The target is the antibiotic biosynthesis monooxygenase of Trinickia symbiotica.

Target sequence: MNNSLLNYTVLVEFRIKPEGLAKFESLAAEAAQVSVANEPGCQRYDILHDRNDPCRVLLYEIYADEEAFNAHLDASHTKSFLAAIKDLVESQKKGQRLVRIGANGKDV

Starting minibinder sequence: LPNYGNASRRELERLVDEAEAGLMGVVAYLILGGMDIPELPPSVLRAARDGAEVLRQVRRRSPRAREILRDLEEFLEEARRVLREARRRQ

Predicted structure:
């Protein structure tokens, strides 16, 4: 019998002010590292930008379940990240909560 | 909540830091979580309410408290506008 385990996947999109992009990337890299290292339920945290527009940044995040994602939202490092980036963001889209129905990849 | 009108300078800074953290909890759920206000845990809403009240009590002594209150209101207005626009497309 195979139980379907549904990961709690999130896609967040920001448009970053050009003069803040380097600082945003540094802060996002730290947020990702801290989240993966300190949150047992944070399985993946990728930082991406549109190949044609580096100021369009996407965060692709995978959590074990909703409780793990809520723990991430409640974490002090997450709140600190949001406070630190608020003046760097030009606009943002509402985060998308997704179901990852397939997961394939090679270890790197 | 206690009256913080005569807090020391260090206590004032601590109070503003903690209040900001409470307000950032709502921002995390709305923006990162893609949730609506009715979906938020009551504890998150209470922390934000309490944080906003602290900031209101100290705003005459703290330019930073005034800035955070203003920034939160602008953020919430933007989030509401985005959500209303998304519903109209349906």
């Amino acid at each position: 019998m195979n139980n379907s385990l549904l990961n709690y996947t999130v896609l967040v999109e920001f448009r970053i002010k050009p003069e803040g992009l380097a600082k945003f990337e540094s802060l996002a890299a730290e947020a990702a590292q801290v989240s993966v290292a300190n949150e047992p339920g944070c399985q993946r945290y990728d930082i991406l930008h549109d190949r044609n527009d580096p100021c369009r940044v996407l965060l692709y995040e995978i959590y074990a379940d909703e409780e793990a994602f809520n723990a991430h939202l409640d974490a002090s490092h997450t709140k600190s990240f949001l406070a630190a980036i608020k003046d760097l963001v030009e606009s943002q889209k509402k985060g998308q909560r997704l179901v990852r129905i397939g997961a394939n990849g090679k270890d790197v | 909540l206690p009256n913080y009108g005569n807090a020391s300078r260090r206590e004032l800074e601590r109070l503003v830091d903690e209040a900001e953290a409470g307000l950032m909890g709502v921002v995390a759920y709305l923006i990162l979580g893609g949730m609506d206000i009715p979906e938020l845990p009551p504890s998150v809403l209470r922390a934000a309410r309490d944080g906003a009240e602290v900031l209101r009590q100290v705003r005459r002594r703290s330019p930073r408290a005034r800035e955070i209150l203003r920034d939160l209101e602008e953020f919430l207005e933007e989030a509401r506008r985005v959500l209303r626009e998304a519903r109209r497309r349906q």

All structures and binding effects described here were computed, not measured, and remain predictions however plausible they seem.

The first mutant combined Met24→Glu, Asp36→Val and Asp71→Ala in the binder, and ranked far worse than the starting design. Met24, in helix 1, had lain against the target's Lys79, Leu82 and Ala83, while Asp36 paired with its Lys94 and Asp71 touched its Lys86. The mutant could not be placed reliably, perhaps because a carboxylate was costly to bury where methionine had been.

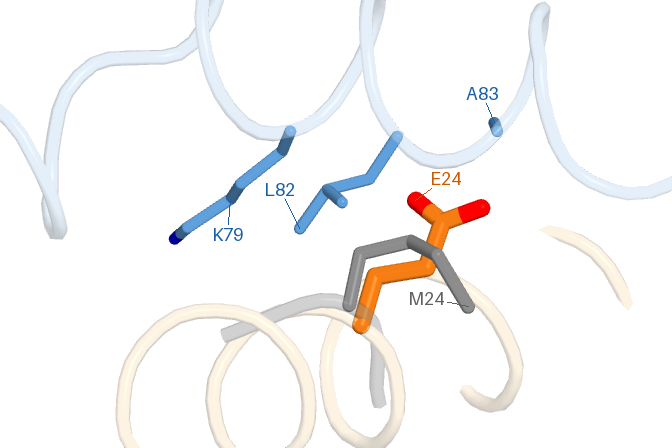
Met24→Glu near Lys79, Leu82 and Ala83, with the old side chain in gray, the new one in orange and target residues in blue. These views use one predicted model apiece and draw its polar contacts as dashes; the text follows the consensus of the predictions, so the two can differ.

Glu20→Ser, Ala28→Pro and Gly33→Ile, all in helix 1, brought a large predicted loss. Ala28 had rested on the target's Leu73, and the Gly33 backbone had hydrogen-bonded to its Arg97. No dependable binding mode emerged. Proline may have disrupted the helix, or branched isoleucine may not have fitted in place of glycine.

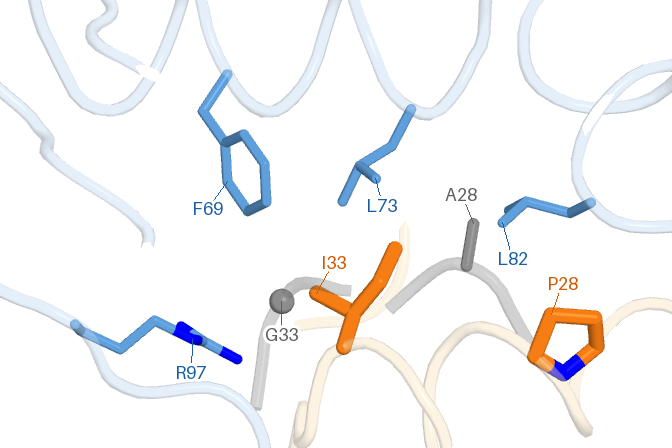
Gly33→Ile and Ala28→Pro with the target's Phe69, Leu73, Leu82 and Arg97.

Ala21→Ser with Ile31→Trp ranked far better and became the best design so far. Ile31 had leaned only on the target's Gln92, whereas tryptophan also reached Phe14, Lys86 and Val89 and kept the backbone hydrogen bond to Gly95. The binder's Glu20 and Met24 now engaged Lys86 too, although its Gly34 lost a bond to Arg97. Since Ser21 merely grazed the target's Lys79, as alanine had, the broad indole ring was the likelier source of the gain.

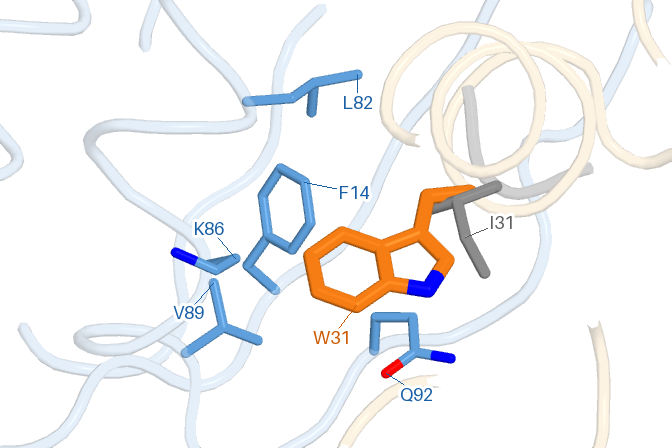
Ile31→Trp among the target's Phe14, Leu82, Lys86, Val89 and Gln92.

Met24→Glu and Trp31→Asn were predicted to impair binding severely relative to this new design. Both swaps put polar groups where large hydrophobic side chains had covered the target, including its Leu82, Phe14 and Val89. That plausibly explained why the mutant found no convincing position.

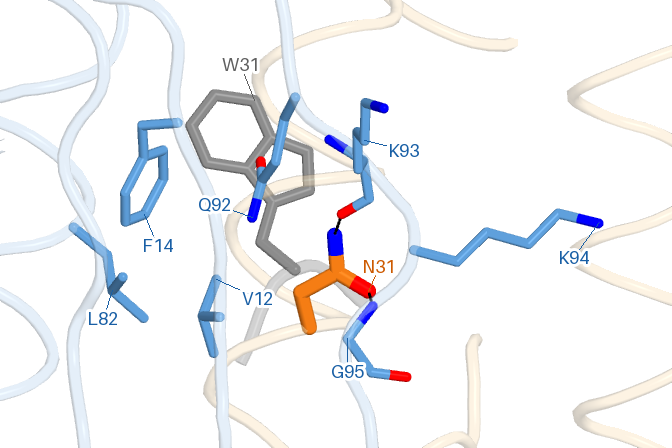
Trp31→Asn with the target's Phe14, Leu82, Gln92 and Gly95.

For Ala28→Lys, Leu32→Met and Gly33→Trp, the predicted effect was strongly negative. Leu32 had nestled against the target's Val12, Leu73 and Leu82, bridging a strand and the helical region. The complex was too uncertain to read. Methionine was a mild change, so crowding by lysine and tryptophan at two formerly tiny positions seemed the more likely trouble.

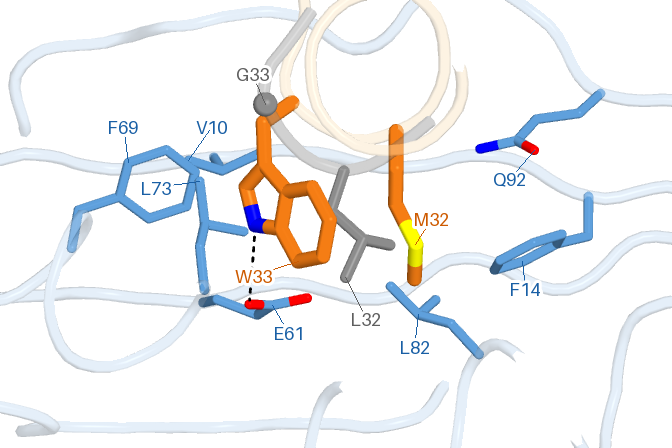
Leu32→Met and Gly33→Trp near the target's Val10, Phe69, Leu73 and Leu82.

The mutant carrying Ser21→Gln, Ala28→Leu and Leu32→His underperformed badly in silico. Again there was no trustworthy arrangement to inspect. Histidine would have brought polar nitrogens into the greasy site Leu32 had occupied, and leucine may have been too large for the spot where Ala28 met the target's Leu73.

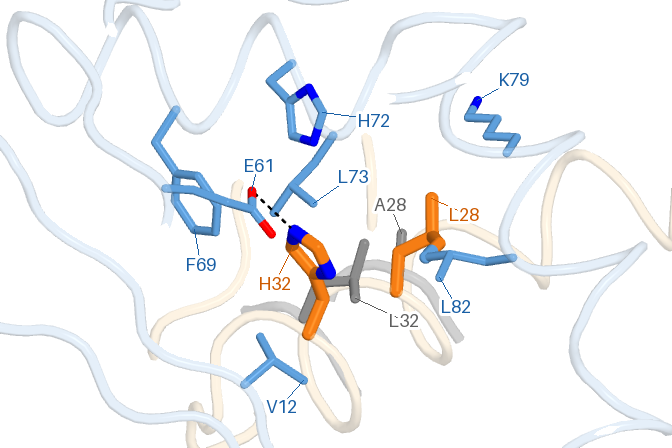
Leu32→His and Ala28→Leu with the target's Val12, Phe69, Leu73 and Leu82.

Met24→Leu together with Trp31→Ile ranked far below the best design so far. Isoleucine kept Gln92 and the Gly95 backbone bond on the target but gave up Phe14, Lys86 and Val89, and Leu24 held only Lys79. The binder's Glu20 also lost its salt bridge. New polar links from Ser21 and Glu39 to the target's Lys79 and Arg97 apparently could not replace so much packing.

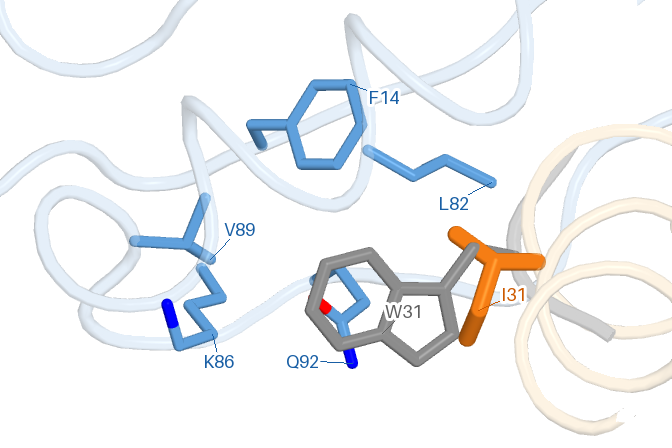
Trp31→Ile beside the target's Phe14, Leu82, Lys86, Val89 and Gln92.

A predicted loss followed from Val27→Lys, Tyr29→Arg and Trp31→Thr. Val27 had touched the target's Leu82, but lysine there put a positive charge near its Lys86. Threonine retained only the backbone bond to Gly95. Arg29 looked more compatible, staying against the target's Leu73 and turning tyrosine's hydrogen bond with Asp74 into a salt bridge, so the other two swaps were the likelier culprits.

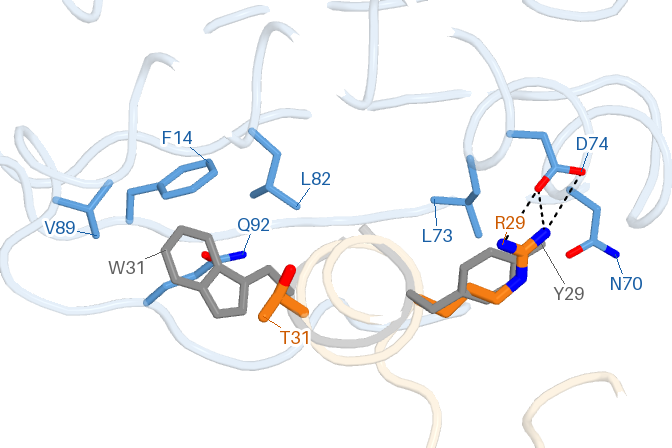
Trp31→Thr and Tyr29→Arg with the target's Phe14, Leu73, Asp74 and Gln92.

With Met24→Gln and Leu32→Val, the design ranked far worse. Both original side chains had met the target's Leu82, and without them no credible complex was obtained. Glutamine is about as long as methionine but polar, while valine is hydrophobic but shorter than leucine and less comfortable in a helix. Both reach and nonpolar character may have mattered here.

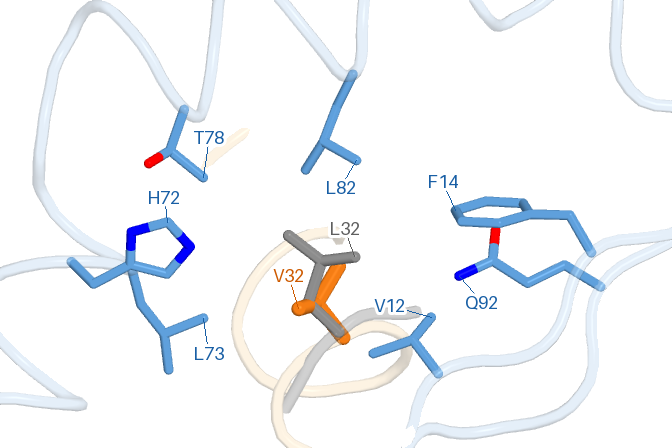
Leu32→Val near the target's Val12, Phe14, Leu73 and Leu82.

Gly34→Lys, in the loop after helix 1, and Val44→Lys, in helix 2, produced a large predicted loss. Lys34 made new contact with the target's Val12 and settled against Gly95, but the binder's Trp31 lost its backbone bond to that glycine and Met24 left Lys86. Lys44 only skimmed the target's Asp74, as valine had. A side chain at position 34 may have pried the binder away from the target's backbone.

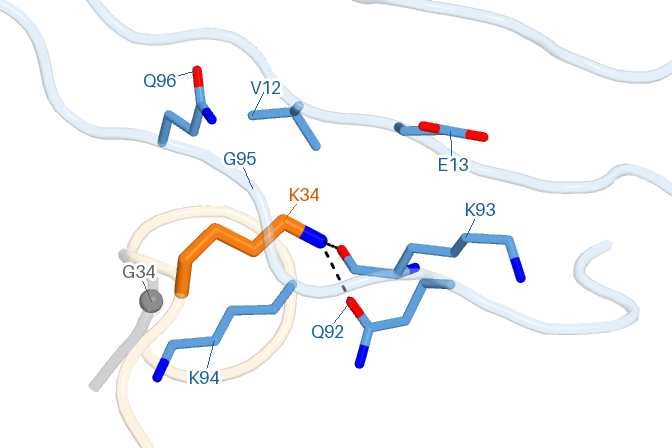
Gly34→Lys with the target's Val12, Gln92, Lys94 and Gly95.

Glu20→Tyr and Val27→Tyr were predicted to impair binding sharply. Tyr20 still lay on the target's Ala83 but could not form glutamate's salt bridge with Lys86, and Tyr27 only brushed Leu82. Trp31 meanwhile came away from the target's Phe14 and Lys86. The added rings seemed to unseat the helix, despite new polar contacts between the following loop and the target's Lys94 and Arg97.

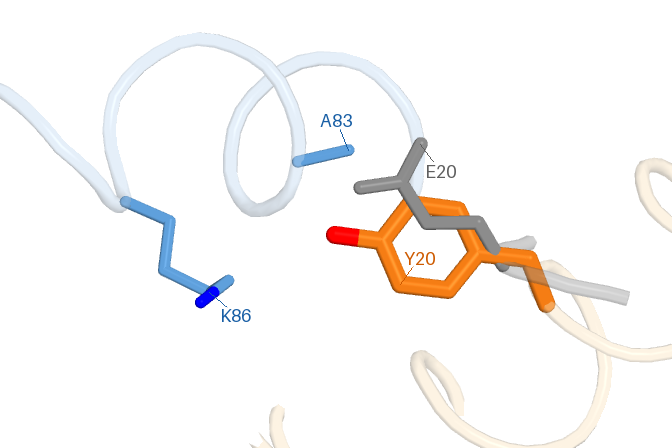
Glu20→Tyr beside the target's Ala83 and Lys86.

Leu32→Ala plus Asp36→Glu ranked far worse. Glu36 preserved the salt bridge to the target's Lys94, but alanine made only glancing contact in the site around Val12 and Leu73, and the binder's Val27 slipped off Leu82. An underfilled hydrophobic site was the simplest reading.

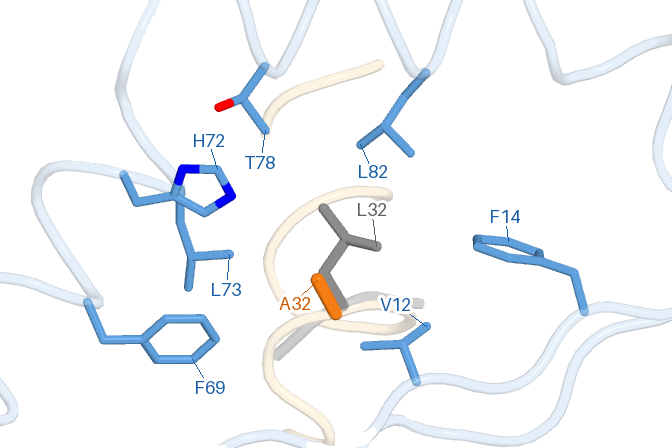
Leu32→Ala among the target's Val12, Phe14, Phe69, Leu73 and Leu82.

The predicted effect of Met24→Leu with Asp71→His was negative. Leucine reached the target's Lys79 and Ala83 but not Leu82 or Lys86, suggesting that methionine's longer, flexible chain fitted better. His71, in helix 3, removed a like-charge approach to the target's Asp87 and touched Lys86, yet the binder's Glu20 and Trp31 both lost hold of that lysine.

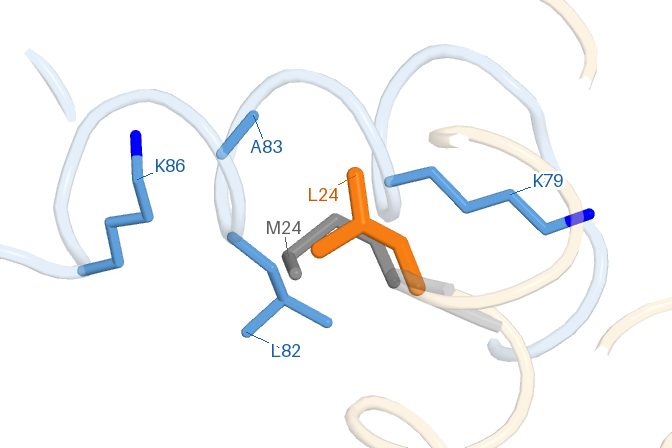
Met24→Leu with the target's Lys79, Leu82, Ala83 and Lys86.

Ser43→Arg, Arg60→His and Asp71→Glu together outperformed the best design so far in silico and replaced it. Arg43 gave helix 2 a salt bridge to the target's Asp74, where serine had made no lasting contact. The longer Glu71 paired with the target's Lys86, though it remained near Asp87, and the binder's Glu67 no longer sat close to that aspartate. Position 60 stayed off the interface. Better charge matching probably helped, but no swap was tested alone.

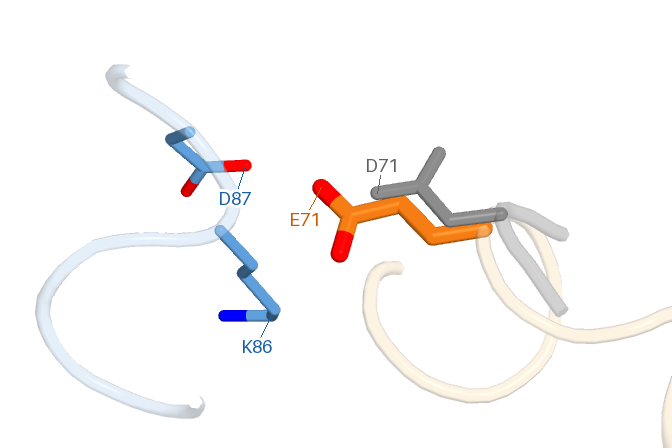
Asp71→Glu near the target's Lys86 and Asp87.

Against that design, Gly25→Val, Ala28→Met and Val44→Lys gave a large predicted loss. Gly25 and Ala28 had faced the target's Lys79 and Leu73 with little or no side chain between. The mutant had no well-defined placement, as might be expected if extra bulk kept helix 1 from lying close.

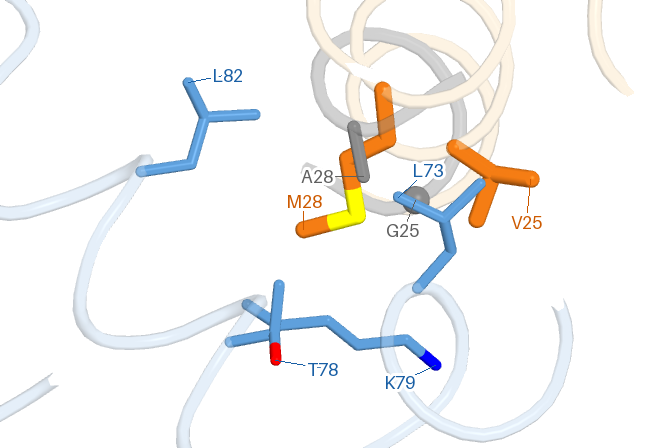
Ala28→Met and Gly25→Val with the target's Leu73, Thr78, Lys79 and Leu82.

The mutant with Glu20→Met, Met24→Phe and Ala28→Trp also ranked far worse, and could not be modelled on the target with any certainty. It removed a partner of the target's Lys86 and put rigid rings on successive helical turns, where Leu73 and Leu82 had been contacted. Added hydrophobicity was presumably no use without the shape to match.

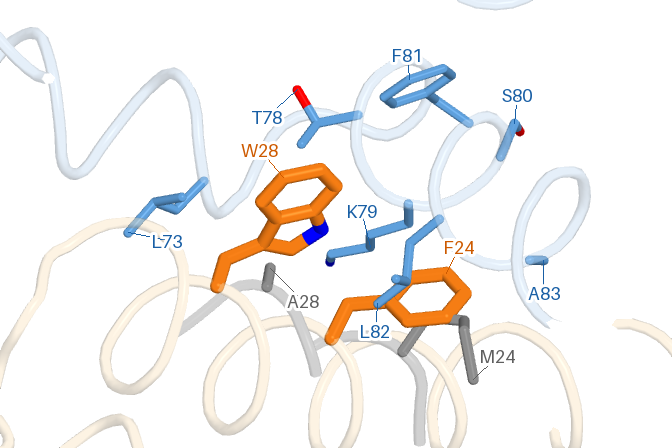
Met24→Phe and Ala28→Trp near the target's Leu73, Lys79, Leu82 and Ala83.

Tyr29→Gln, Leu30→Ala and Gly34→Leu underperformed by a wide margin in silico. Tyr29 had engaged the target's Leu73 and Asp74, while Leu30 and Gly34 had lightly touched its Lys94 and Gly95. With no reliable structure the cause stayed open, although this was another loss involving replacement of the loop glycine.

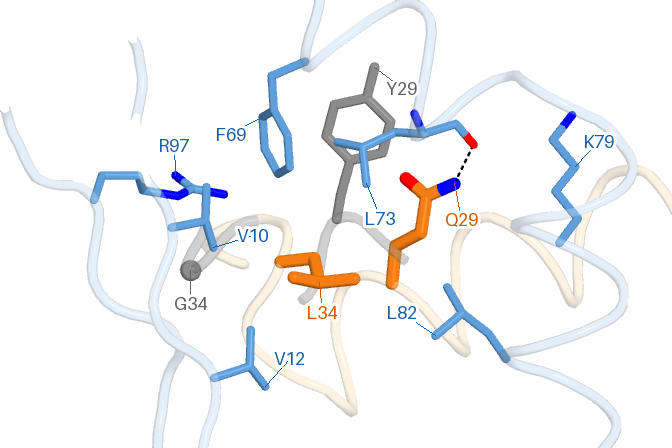
Tyr29→Gln and Gly34→Leu with the target's Val12, Phe69, Leu73 and Arg97.

Tyr29→Glu, Asp36→His and Arg43→Asn left the ranking essentially unchanged, and were not carried forward. Positions 29 and 43 both let go of the target's Asp74, and His36 rested against Lys94 without a salt bridge. Glu20 lost its bridge to the target's Lys86, while Met35 gained a backbone bond to Lys94 and Glu71 moved clear of Asp87. The contacts did not fully explain the tie, but it suggested that these polar pairings were individually dispensable.

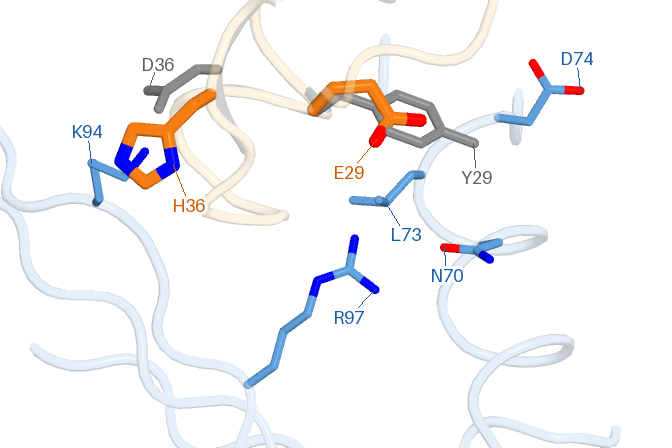
Tyr29→Glu and Asp36→His with the target's Leu73, Asp74, Lys94 and Arg97.

Glu20→Leu and Glu71→Lys were predicted to impair binding greatly. Leu20 kept the contact with the target's Ala83, and Lys71 formed a salt bridge with its Asp87, but neither glutamate remained to pair with Lys86. Leaving that lysine without an acidic partner, and adding a positive charge nearby, probably cost more than the new bridge returned.

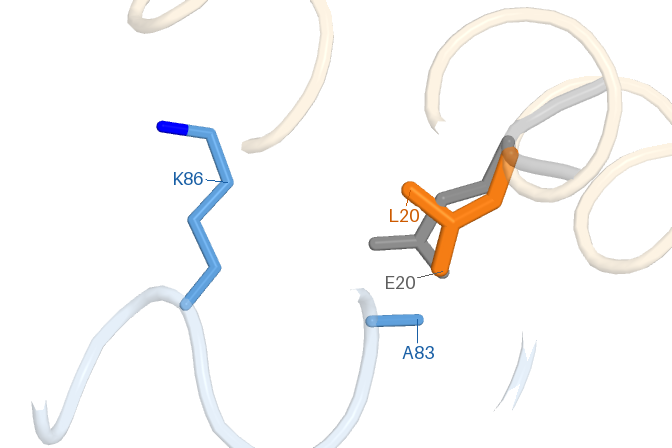
Glu20→Leu beside the target's Ala83 and Lys86.

The best design overall carried Ala21→Ser, Ile31→Trp, Ser43→Arg, Arg60→His and Asp71→Glu. It ranked far better than the start, and its interface was predicted with confidence.

Final sequence: LPNYGNASRRELERLVDEAESGLMGVVAYLWLGGMDIPELPPRVLRAARDGAEVLRQVRHRSPRAREILRELEEFLEEARRVLREARRRQ

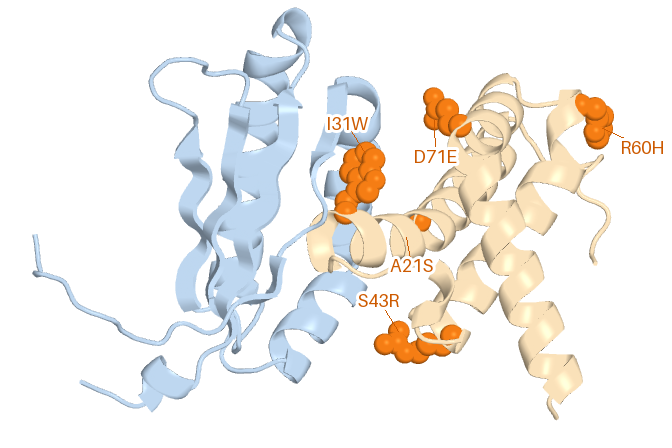
The final complex, with the target in pale blue, the binder in pale orange and side chains that differ from the start as orange spheres.

For this target, the predictions favored a closely fitted hydrophobic face on binder helix 1. That meant tryptophan at 31 for the target's Phe14, Lys86, Val89 and Gln92, leucine at 32 for its Val12, Phe14, Leu73 and Leu82, flexible methionine at 24 along Lys79 to Lys86, and compact valine at 27 against Leu82. Alanine at 28 and glycines at 25, 33 and 34 seemed best left small, with the binder's backbone free to bond to the target's Gly95 and Arg97.

Around that core, they favored acidic side chains at 20 and 71, with at least one pairing with the target's Lys86. Tyr29 and Arg43 suited its Asp74, and Asp36 its Lys94, though these looked more negotiable. The changes to avoid were polar or shorter side chains at 24, 31 and 32, added bulk at the small positions, and positive charge near the target's Lys86. Because every mutant combined swaps, each of these preferences was an inference from the overall pattern.